Antibody Fv design against a Pirellulales ASCH domain

The binder covers a mixed surface of an ASCH domain-containing protein from Pirellulales. The site takes in a helix end and the loop after it, strands bearing nonpolar and basic side chains, a second helical patch, and the C-terminal tail.

Target sequence: MLLFKKKFLPAIRSGEKTQTIRLWKWRMMRPGQRSYIPGAGYVAILQVEPVALAALTDADAIPDGFATADALRHELSTIYGDKLAAGYQAFRVVFRVTGEAK

Starting Fv: VH: EVQLVESGAEVKKPGASVKVSCKASGYTFTDEYMHWVRQAPGQRLEWMGWIRFNYGTAKYSQKFQDRVTITRDTSASTAYMELSSLRSEDTAIYYCARAEEYLSSSLGGRLMFTLDYWGQGTLVTVSS VL: QSALTQPASVSGSPGQSITISCTGTSSDIGKLYTVSWFQQHPGKAPKLMLYDVSKRPSGVSSRFSGSKSGNTASLTISGLQAEDEADYYCSSTLGRRYAVFGGGTKLTVL

Co-folded model of the target and the binder:
């Protein structure tokens, strides 16, 4: 299950947001896995790859639903601030909505 | 086989509106995007917008956003593009095109799209 | 609105190879991310020839190849044939479900 703030759900439903950056100690999802997004429905997990936050570009930001890499990094620091200091690793999770929300 | 069949040619006066239909067949609709692209005589292709069938959400290019409305009828597998306040420079062939999503190898697995099937085009002529 | 620049025309003789360029800008809107190429014969709808820079859909000849370096993509047609005479458009997309098209290139086979 992938949880998102309500502000991201419209872009997920439209397909403008097709990825998220998650901080985990270990990979928590795999390609081919099915998951559920409350408010947006079932998704297929297409790719999960480690990524350096400093190396994020607008090519990462725009599919994540942000205008710039700086905006994306700011949101991640707001959500995950303490986990960065605790040795968590960032993963790019690429997904596609496969059905309507119930 | 995938087919996109558009409505017939139209002749309009300046200030009128036109609504072009695009009926899709030959595949099972699950969750598809339909794009609209126009081409004035001798000119380049110009993207107008898209609709996502399941949600009915549409997005428009900034140039057309004040005059274009894209809709769909899921039971008829049909998308519509309506352009209002027509001008002579709106004389063009209007195409619908299906978006095909893929994982990009060139961008390391990011989800991207291309336009793999196109309608035959609808000529809209705007003349006084 | 066109952020992608193509030459207006190119020409070649049967059997030769030709290359059509597509150059974006350094701005976020004009950057090349993924690239598609479309062929359009007069009076016909565009046909997808390449996507994701270099991938061919089923049924497209291996004479068509693509590459990208920096902010310039290239379509190369080898073994040029009369039927290749058409207009060619590049297109770039990134995650927002829209397409930006180049101005088009008329290929003449002499």
């Amino acid at each position: 299950m992938l949880l998102f703030k309500k502000k991201f759900l419209p872009a997920i439903r439209s397909g403008e947001k097709t990825q998220t950056i998650r901080l985990w100690k270990w990979r928590m999802m795999r390609p081919g896995q099915r998951s559920y997004i409350p408010g947006a429905g079932y998704v297929a997990i297409l790719q999960v790859e480690p990524v350096a936050l400093a190396a994020l570009t607008d090519a990462d930001a725009i599919p994540d639903g942000f205008a710039t890499a700086d905006a994306l990094r700011h949101e991640l620091s707001t959500i995950y601030g303490d986990k960065l200091a605790a040795g968590y690793q960032a993963f790019r999770v690429v997904f596609r909505v496969t059905g309507e929300a119930k | 086989e995938v087919q996109l069949v558009e409505s017939g040619a139209e002749v309009k006066k300046p200030g009128a509106s036109v609504k072009v239909s695009c009926k899709a067949s030959g595949y099972t609709f699950t969750d598809e995007y339909m794009h609209w692209v126009r081409q004035a005589p001798g000119q380049r292709l110009e993207w107008m917008g898209w609709i996502r069938f399941n949600y009915g959400t549409a997005k428009y290019s900034q140039k057309f956003q004040d005059r274009v409305t894209i809709t769909r009828d899921t039971s008829a597998s049909t998308a519509y593009m309506e352009l209002s306040s027509l001008r002579s420079e709106d004389t063009a062939i209007y195409y619908c095109a299906r978006a095909e999503e893929y994982l990009s190898s060139s961008l390391g697995g990011r989800l991207m799209f291309t336009l793999d099937y196109w309608g035959q085009g609808t000529l809209v002529t705007v003349s006084s | 609105q066109s952020a992608l620049t193509q030459p207006a025309s190119v020409s070649g003789s049967p059997g030769q190879s030709i290359t059509i360029s597509c150059t974006g800008t350094s701005s976020d809107i004009g950057k090349l991310y993924t690239v598609s190429w479309f062929q359009q014969h007069p009076g016909k709808a565009p046909k997808l020839m390449l996507y994701d820079v270099s991938k061919r859909p089923s049924g497209v000849s291996s004479r068509f190849s693509g590459s990208k370096s920096g902010n310039t993509a290239s379509l190369t047609i080898s073994g040029l044939q009369a039927e290749d005479e058409a207009d060619y458009y590049c297109s770039s997309t990134l995650g927002r479900r829209y397409a930006v098209f180049g101005g088009g290139t008329k290929l003449t086979v002499l």

The structures and binding effects described here may be plausible, but all are computed and none is measured. Numbering runs sequentially along each chain and follows no antibody scheme. Binder residues are marked VH or VL, and unmarked residues belong to the target. Each step starts from the baseline, the best design so far.

Step 1 is VH Asn54Leu in CDR-H2, where the asparagine only grazes Glu100 in the target's tail. The change is predicted to stabilize the complex and enters the baseline. The leucine rests against Gly99. Glycine leaves its backbone exposed, which probably gives a nonpolar side chain a surface to lie on.

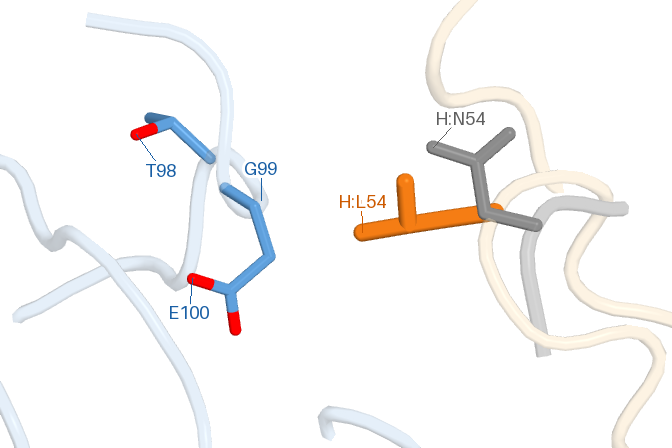
VH Asn54Leu beside Thr98, Gly99 and Glu100, with the old side chain gray, the new one orange and target residues blue. In every panel, a dashed line is a polar contact in that particular model; some don't hold up in repeat predictions, and the text doesn't count them.

Step 2, VH Lys59Asn, replaces a CDR-H2 lysine that forms a salt bridge with Glu16. The calculation strongly disfavors it, and the lysine stays. The variant cannot be placed reliably on the target. Asparagine is shorter and neutral, so loss of the charge pair is the likely cause.

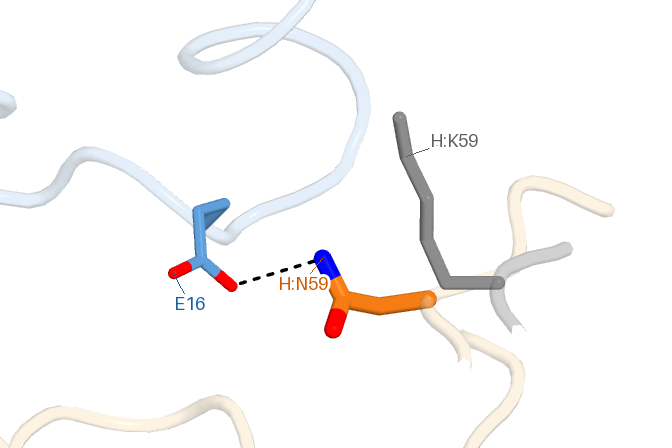
VH Lys59Asn with target Glu16.

Step 3 combines VH Tyr55Phe/Glu101Arg/Leu111Ile. The CDR-H2 tyrosine contacts Arg13 and Val97 and hydrogen-bonds to the Ala40 backbone. In CDR-H3, the glutamate pairs with Arg96 and the leucine lies against Thr18, Leu46 and Arg96. The set underperforms badly in silico and is dropped. No dependable binding geometry emerges. Repulsion between the new arginine and Arg96 is a reasonable suspect, although the three effects cannot be separated.

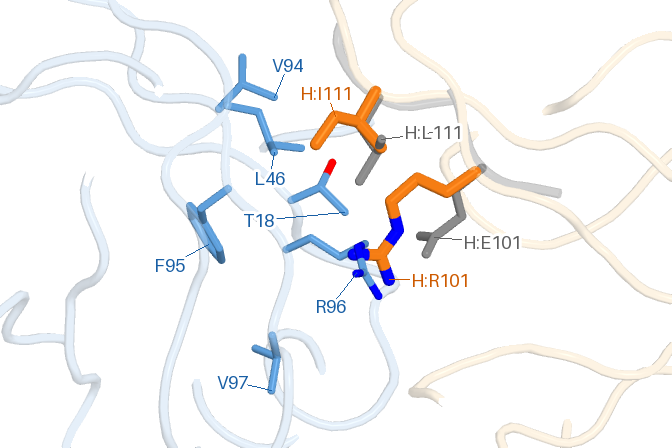
VH Leu111Ile/Glu101Arg laid onto the earlier pose, near target Thr18, Leu46 and Arg96.

Step 4 joins VH Leu54Asn/Tyr55Phe to VL Arg96Pro in CDR-L3. The leucine touches Gly99, the tyrosine meets Arg13, Ala40 and Val97, and the arginine brushes Glu16, Ile62 and Gly65. The calculation is about neutral, so the baseline holds. The asparagine skims Thr98, the phenylalanine lies on Val97 and Gly99 without the Ala40 hydrogen bond, and the proline meets Glu16, Thr18 and Pro63. Closer packing in VL may offset losses in VH.

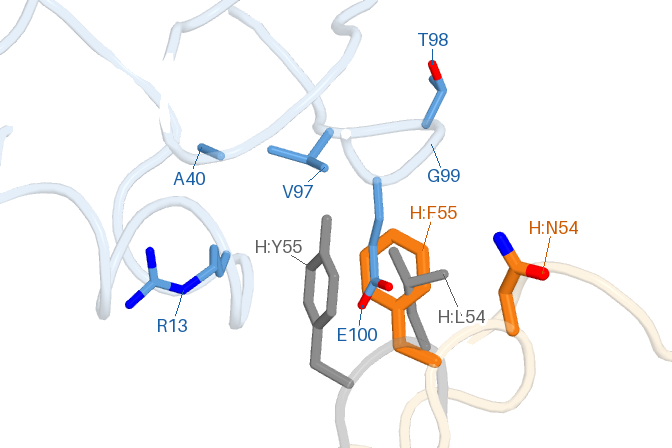
VH Tyr55Phe/Leu54Asn with target Arg13, Ala40 and Val97 through Glu100.

Step 5 is VH Arg52Tyr/Leu103Tyr. The CDR-H2 arginine hydrogen-bonds to the backbones of Arg13 and Val97, while the CDR-H3 leucine sits against Leu46. The pair is predicted to destabilize the complex greatly and is discarded. Its contacts are too uncertain to read. Tyrosine may fail to reproduce the arginine's bridging bonds, or be too bulky beside Leu46, or both.

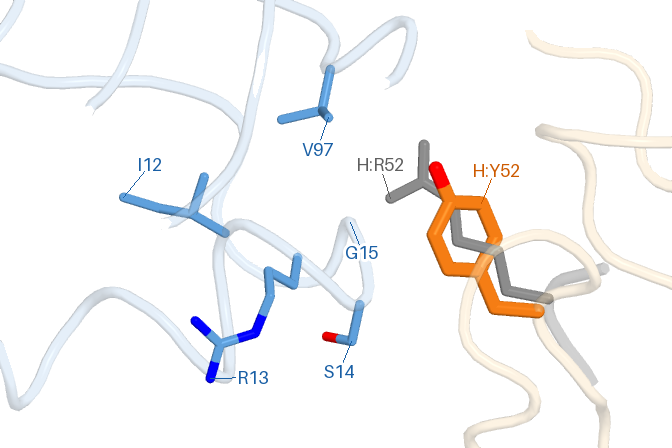
VH Arg52Tyr laid onto the earlier pose, with target Ile12 through Gly15 and Val97.

Step 6 pairs VH Tyr33His in CDR-H1 with VL Gly95Phe in CDR-L3. The tyrosine hydrogen-bonds to the Ser14 backbone, and the glycine makes only glancing contact with Gly15, Glu16 and Ile62. The pair is favored by the calculation, and both changes are carried forward. Histidine keeps the Ser14 bond, while phenylalanine covers Ala59, Ile62 and Pro63. Burying this nonpolar helical patch could explain the gain, though neither change is tested alone.

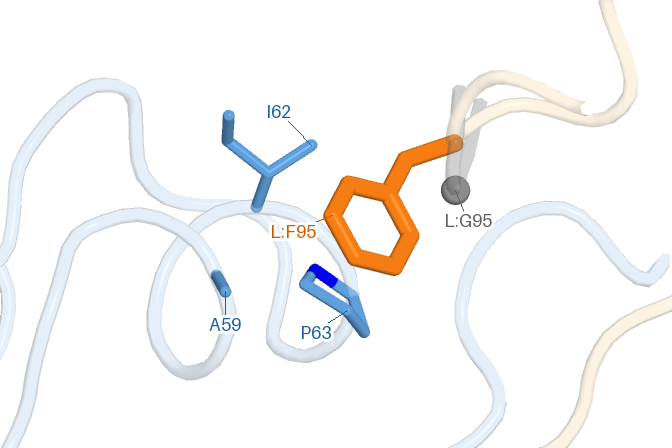
VL Gly95Phe with target Ala59, Ile62 and Pro63.

Step 7, VL Phe95Met, exchanges the ring on Ala59, Ile62 and Pro63 for a flexible chain. It performs about level with the baseline in silico and is not adopted. Methionine retains only Pro63, and VH Arg110 loses its packing against Ala59. Partial nonpolar cover seems sufficient in this background.

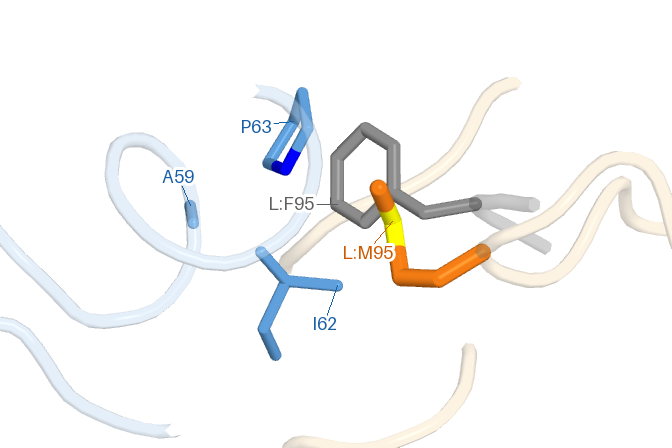
VL Phe95Met beside target Ala59, Ile62 and Pro63.

Step 8 tries VL Phe95Leu, replacing the same ring on the same patch. Predicted stability is essentially unchanged, and phenylalanine remains. Leucine contacts just Ile62, again suggesting that this baseline can accept a smaller hydrophobic residue here.

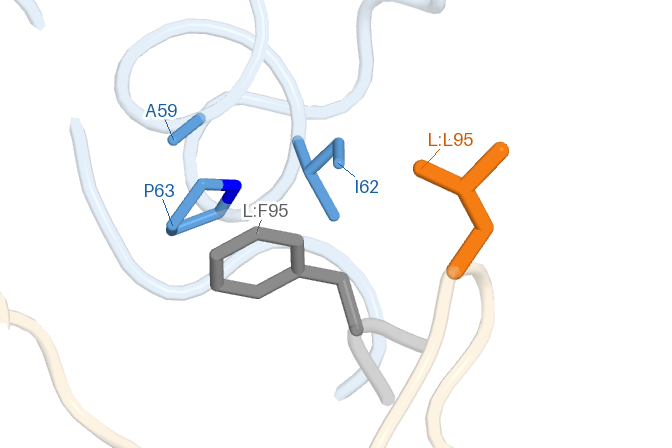
VL Phe95Leu with target Ala59, Ile62 and Pro63.

Step 9 makes VH Asp31Asn/Gly109His and VL Arg97Thr. The CDR-H1 aspartate hydrogen-bonds through its backbone to Arg96 and also bonds to the Gly99 backbone. The CDR-H3 glycine lightly touches Gln47 and Val94, and the CDR-L3 arginine lies against Gly15, bonding to its backbone. The calculation disfavors the set, leaving the baseline as it is. Asparagine contacts Thr98 and histidine hydrogen-bonds to Glu49, but threonine finds no lasting partner. The new bond apparently does not repay those lost.

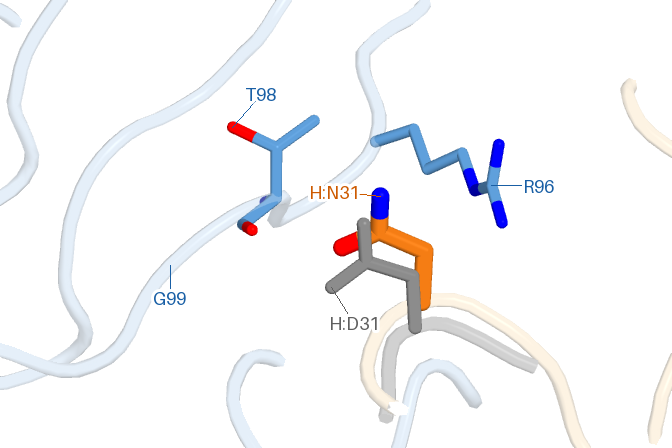
VH Asp31Asn with target Arg96, Thr98 and Gly99.

Step 10 is VH Arg52Ser/Leu111Ser. The arginine links the Arg13 and Val97 backbones and leans on Ser14, and the leucine covers Thr18, Leu46 and Arg96. The variant underperforms by a wide margin in silico and is set aside. Its position on the target is unresolved. Serine is probably too short for either role, though the loss cannot be assigned to one site.

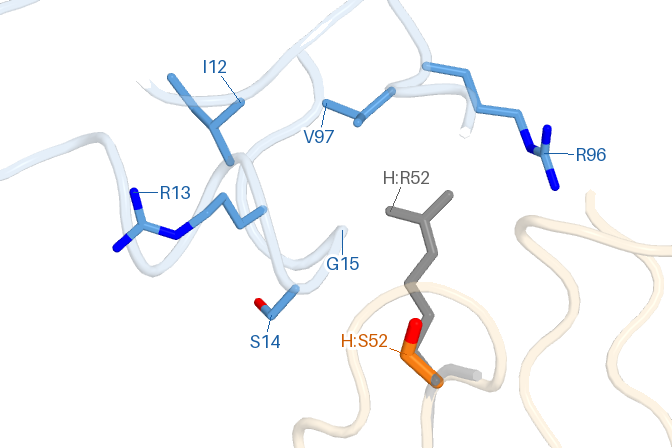
VH Arg52Ser laid onto the earlier pose, near target Arg13, Ser14, Arg96 and Val97.

Step 11, VL Arg96Met, replaces an arginine that in the current baseline forms a salt bridge with Glu16. The variant outperforms in silico and becomes the baseline. Methionine only brushes Gly15, Glu16 and Thr18, while neighboring VL Arg97 gains contact with Ile62. The methionine's own contacts do not explain the gain, but the loop may settle better without two adjacent positive charges.

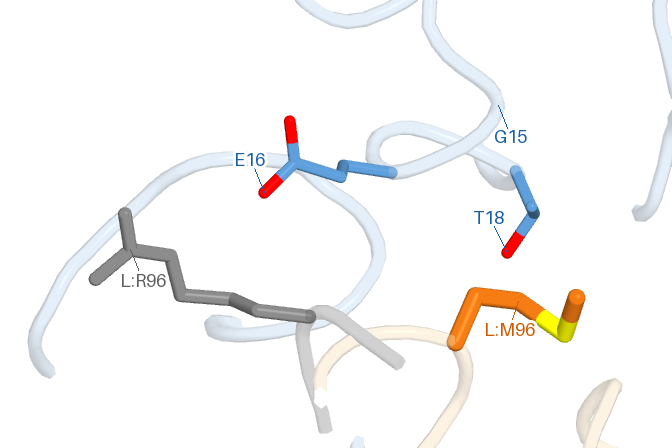
VL Arg96Met, with the old binder laid onto the new pose, near target Gly15, Glu16 and Thr18.

Step 12 is VH Thr57Ala, at a CDR-H2 position resting on Ser14. The calculation shows no real preference, so threonine stays. Alanine makes the same contact, which suggests that the hydroxyl contributes little.

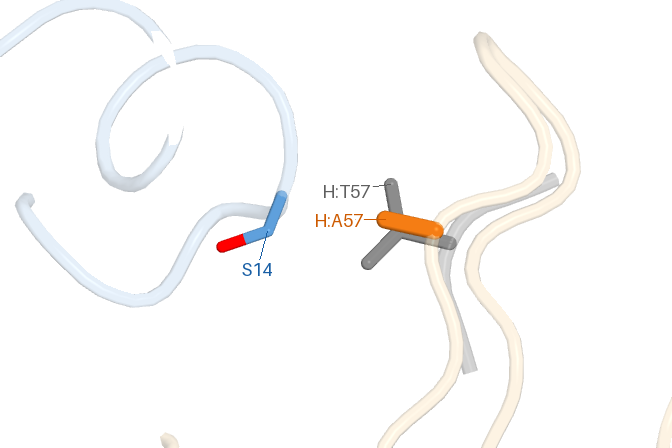
VH Thr57Ala with target Ser14.

Step 13 applies VL Phe95Leu next to VL Met96, with the ring still covering Ala59, Ile62 and Pro63 beforehand. The change is predicted to destabilize the complex sharply and is rejected. Leucine reaches only Pro63. VL Arg97 trades a salt bridge with Glu16 for simple packing, and VH Asp31 loses contact with Thr98. Since the same change is neutral in step 8, the loop may depend more on the ring once VL Arg96 is gone.

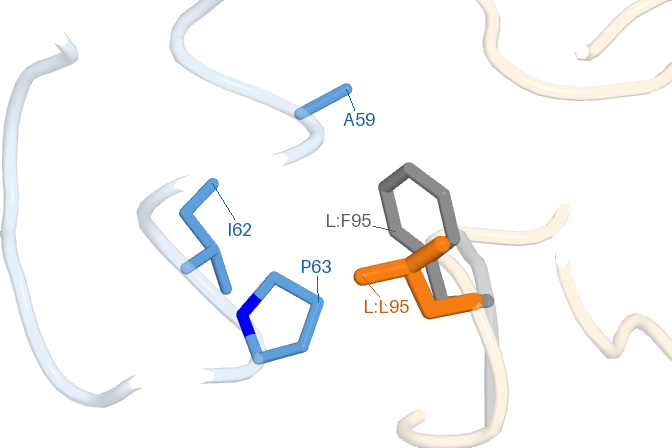
VL Phe95Leu beside target Ala59, Ile62 and Pro63.

Step 14 combines VH Met34Ile/Thr57Ala/Asp116Ala. The threonine touches Ser14, while the CDR-H1 methionine and CDR-H3 aspartate have no persistent target contact. The calculation favors the set, and all three join the baseline. VH Ala57 still meets Ser14, and the other two remain out of steady contact. VH Tyr55 gains packing against Ala40, and VH Asp31 loses Thr98. As VH Thr57Ala alone is neutral, an indirect effect on loop shape involving the other changes is plausible.

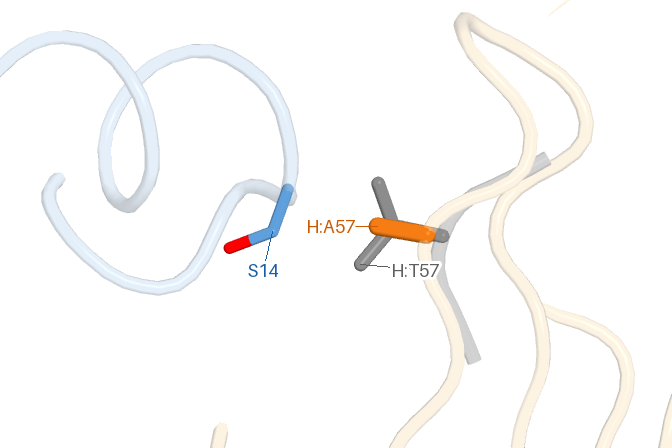
VH Thr57Ala beside target Ser14.

Step 15, VH Leu103Asp, alters the CDR-H3 leucine lying against Leu46. It is heavily disfavored by the calculation, and the leucine is retained. The model yields no trustworthy arrangement of the complex. A carboxylate beside Leu46 would probably have to shed water without gaining a partner.

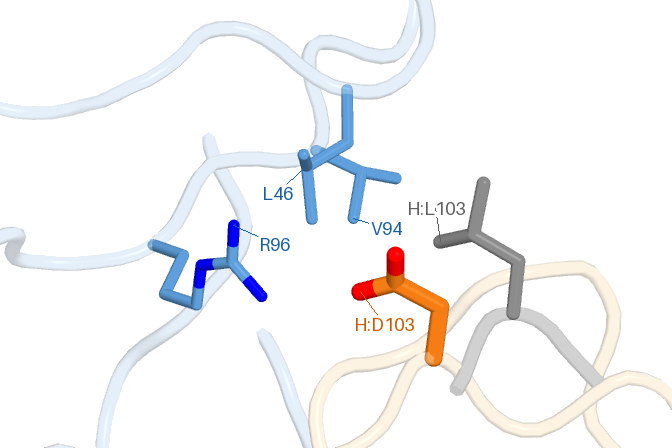
VH Leu103Asp with target Leu46, Val94 and Arg96.

Step 16 is VH Leu111Phe, where the leucine now contacts Thr18 and Leu46. The variant underperforms in silico and is not kept. Phenylalanine holds both contacts and adds Arg96, so contacts alone do not account for the result. The larger, rigid ring may fit the space less comfortably.

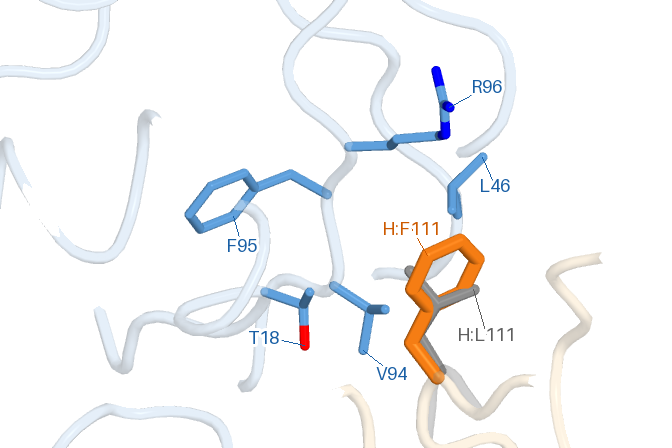
VH Leu111Phe with target Thr18, Leu46 and Val94 through Arg96.

Step 17, VH Trp50Ser, replaces a CDR-H2 tryptophan lying against Glu16. This is predicted to destabilize the complex, so the baseline stands. Serine makes no sustained target contact. VH Asp31 loses its salt bridge with Arg96, VH His33 loses its Ser14 bond, and VH Arg52 is no longer close to the like charge of Arg96. The spread of effects suggests that the indole also supports the surrounding loops.

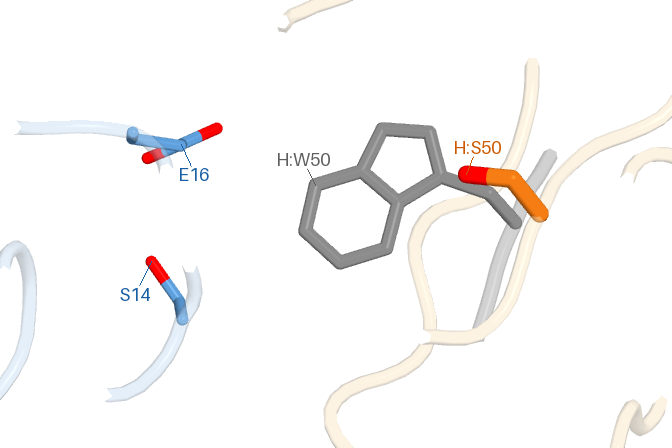
VH Trp50Ser with target Ser14 and Glu16.

The best design overall comes from step 14 and far outperforms the starting Fv in silico. It carries VH Tyr33His/Met34Ile/Asn54Leu/Thr57Ala/Asp116Ala and VL Gly95Phe/Arg96Met.

Final Fv: VH: EVQLVESGAEVKKPGASVKVSCKASGYTFTDEHIHWVRQAPGQRLEWMGWIRFLYGAAKYSQKFQDRVTITRDTSASTAYMELSSLRSEDTAIYYCARAEEYLSSSLGGRLMFTLAYWGQGTLVTVSS VL: QSALTQPASVSGSPGQSITISCTGTSSDIGKLYTVSWFQQHPGKAPKLMLYDVSKRPSGVSSRFSGSKSGNTASLTISGLQAEDEADYYCSSTLFMRYAVFGGGTKLTVL

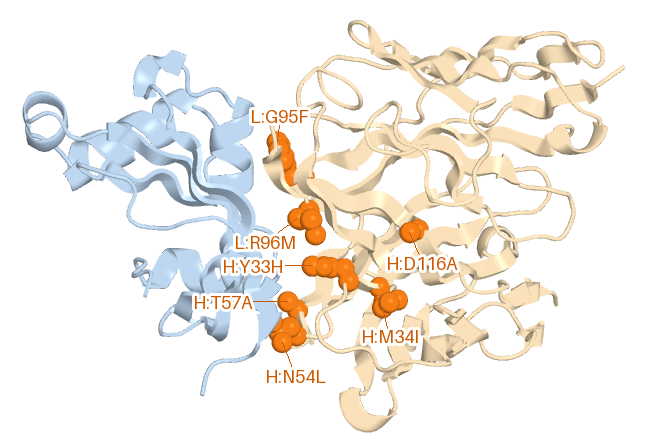
The whole final complex, with the target pale blue, the binder pale orange and side chains that differ from the start as orange spheres.

The predictions favor a binder that hydrogen-bonds to exposed target backbone and matches the nearby charges. VH Arg52 spans Arg13 and Val97, VH His33 bonds to Ser14, and VH Tyr55 bonds to Ala40 and the tail. Glu16 is best served by the long cation of VH Lys59 and the broad ring of VH Trp50. Acidic VH Asp31 and VH Glu101 pair with Arg96, and VH Arg110 pairs with Asp60. Among these, only VH Lys59 and VH Trp50 are tested singly.

Around those polar contacts, the predictions favor nonpolar side chains of fitting size: leucines at VH 103 and VH 111 against Leu46, leucine at VH 54 against the tail, and phenylalanine at VL 95 over Ala59, Ile62 and Pro63, especially with methionine at VL 96. VH 57 accepts threonine or alanine. The calculations argue against an acid beside Leu46, a phenyl ring at VH 111 and short replacements for VH Trp50 or VH Lys59. They also caution against assuming that a change tolerated once remains harmless after its neighbor is replaced.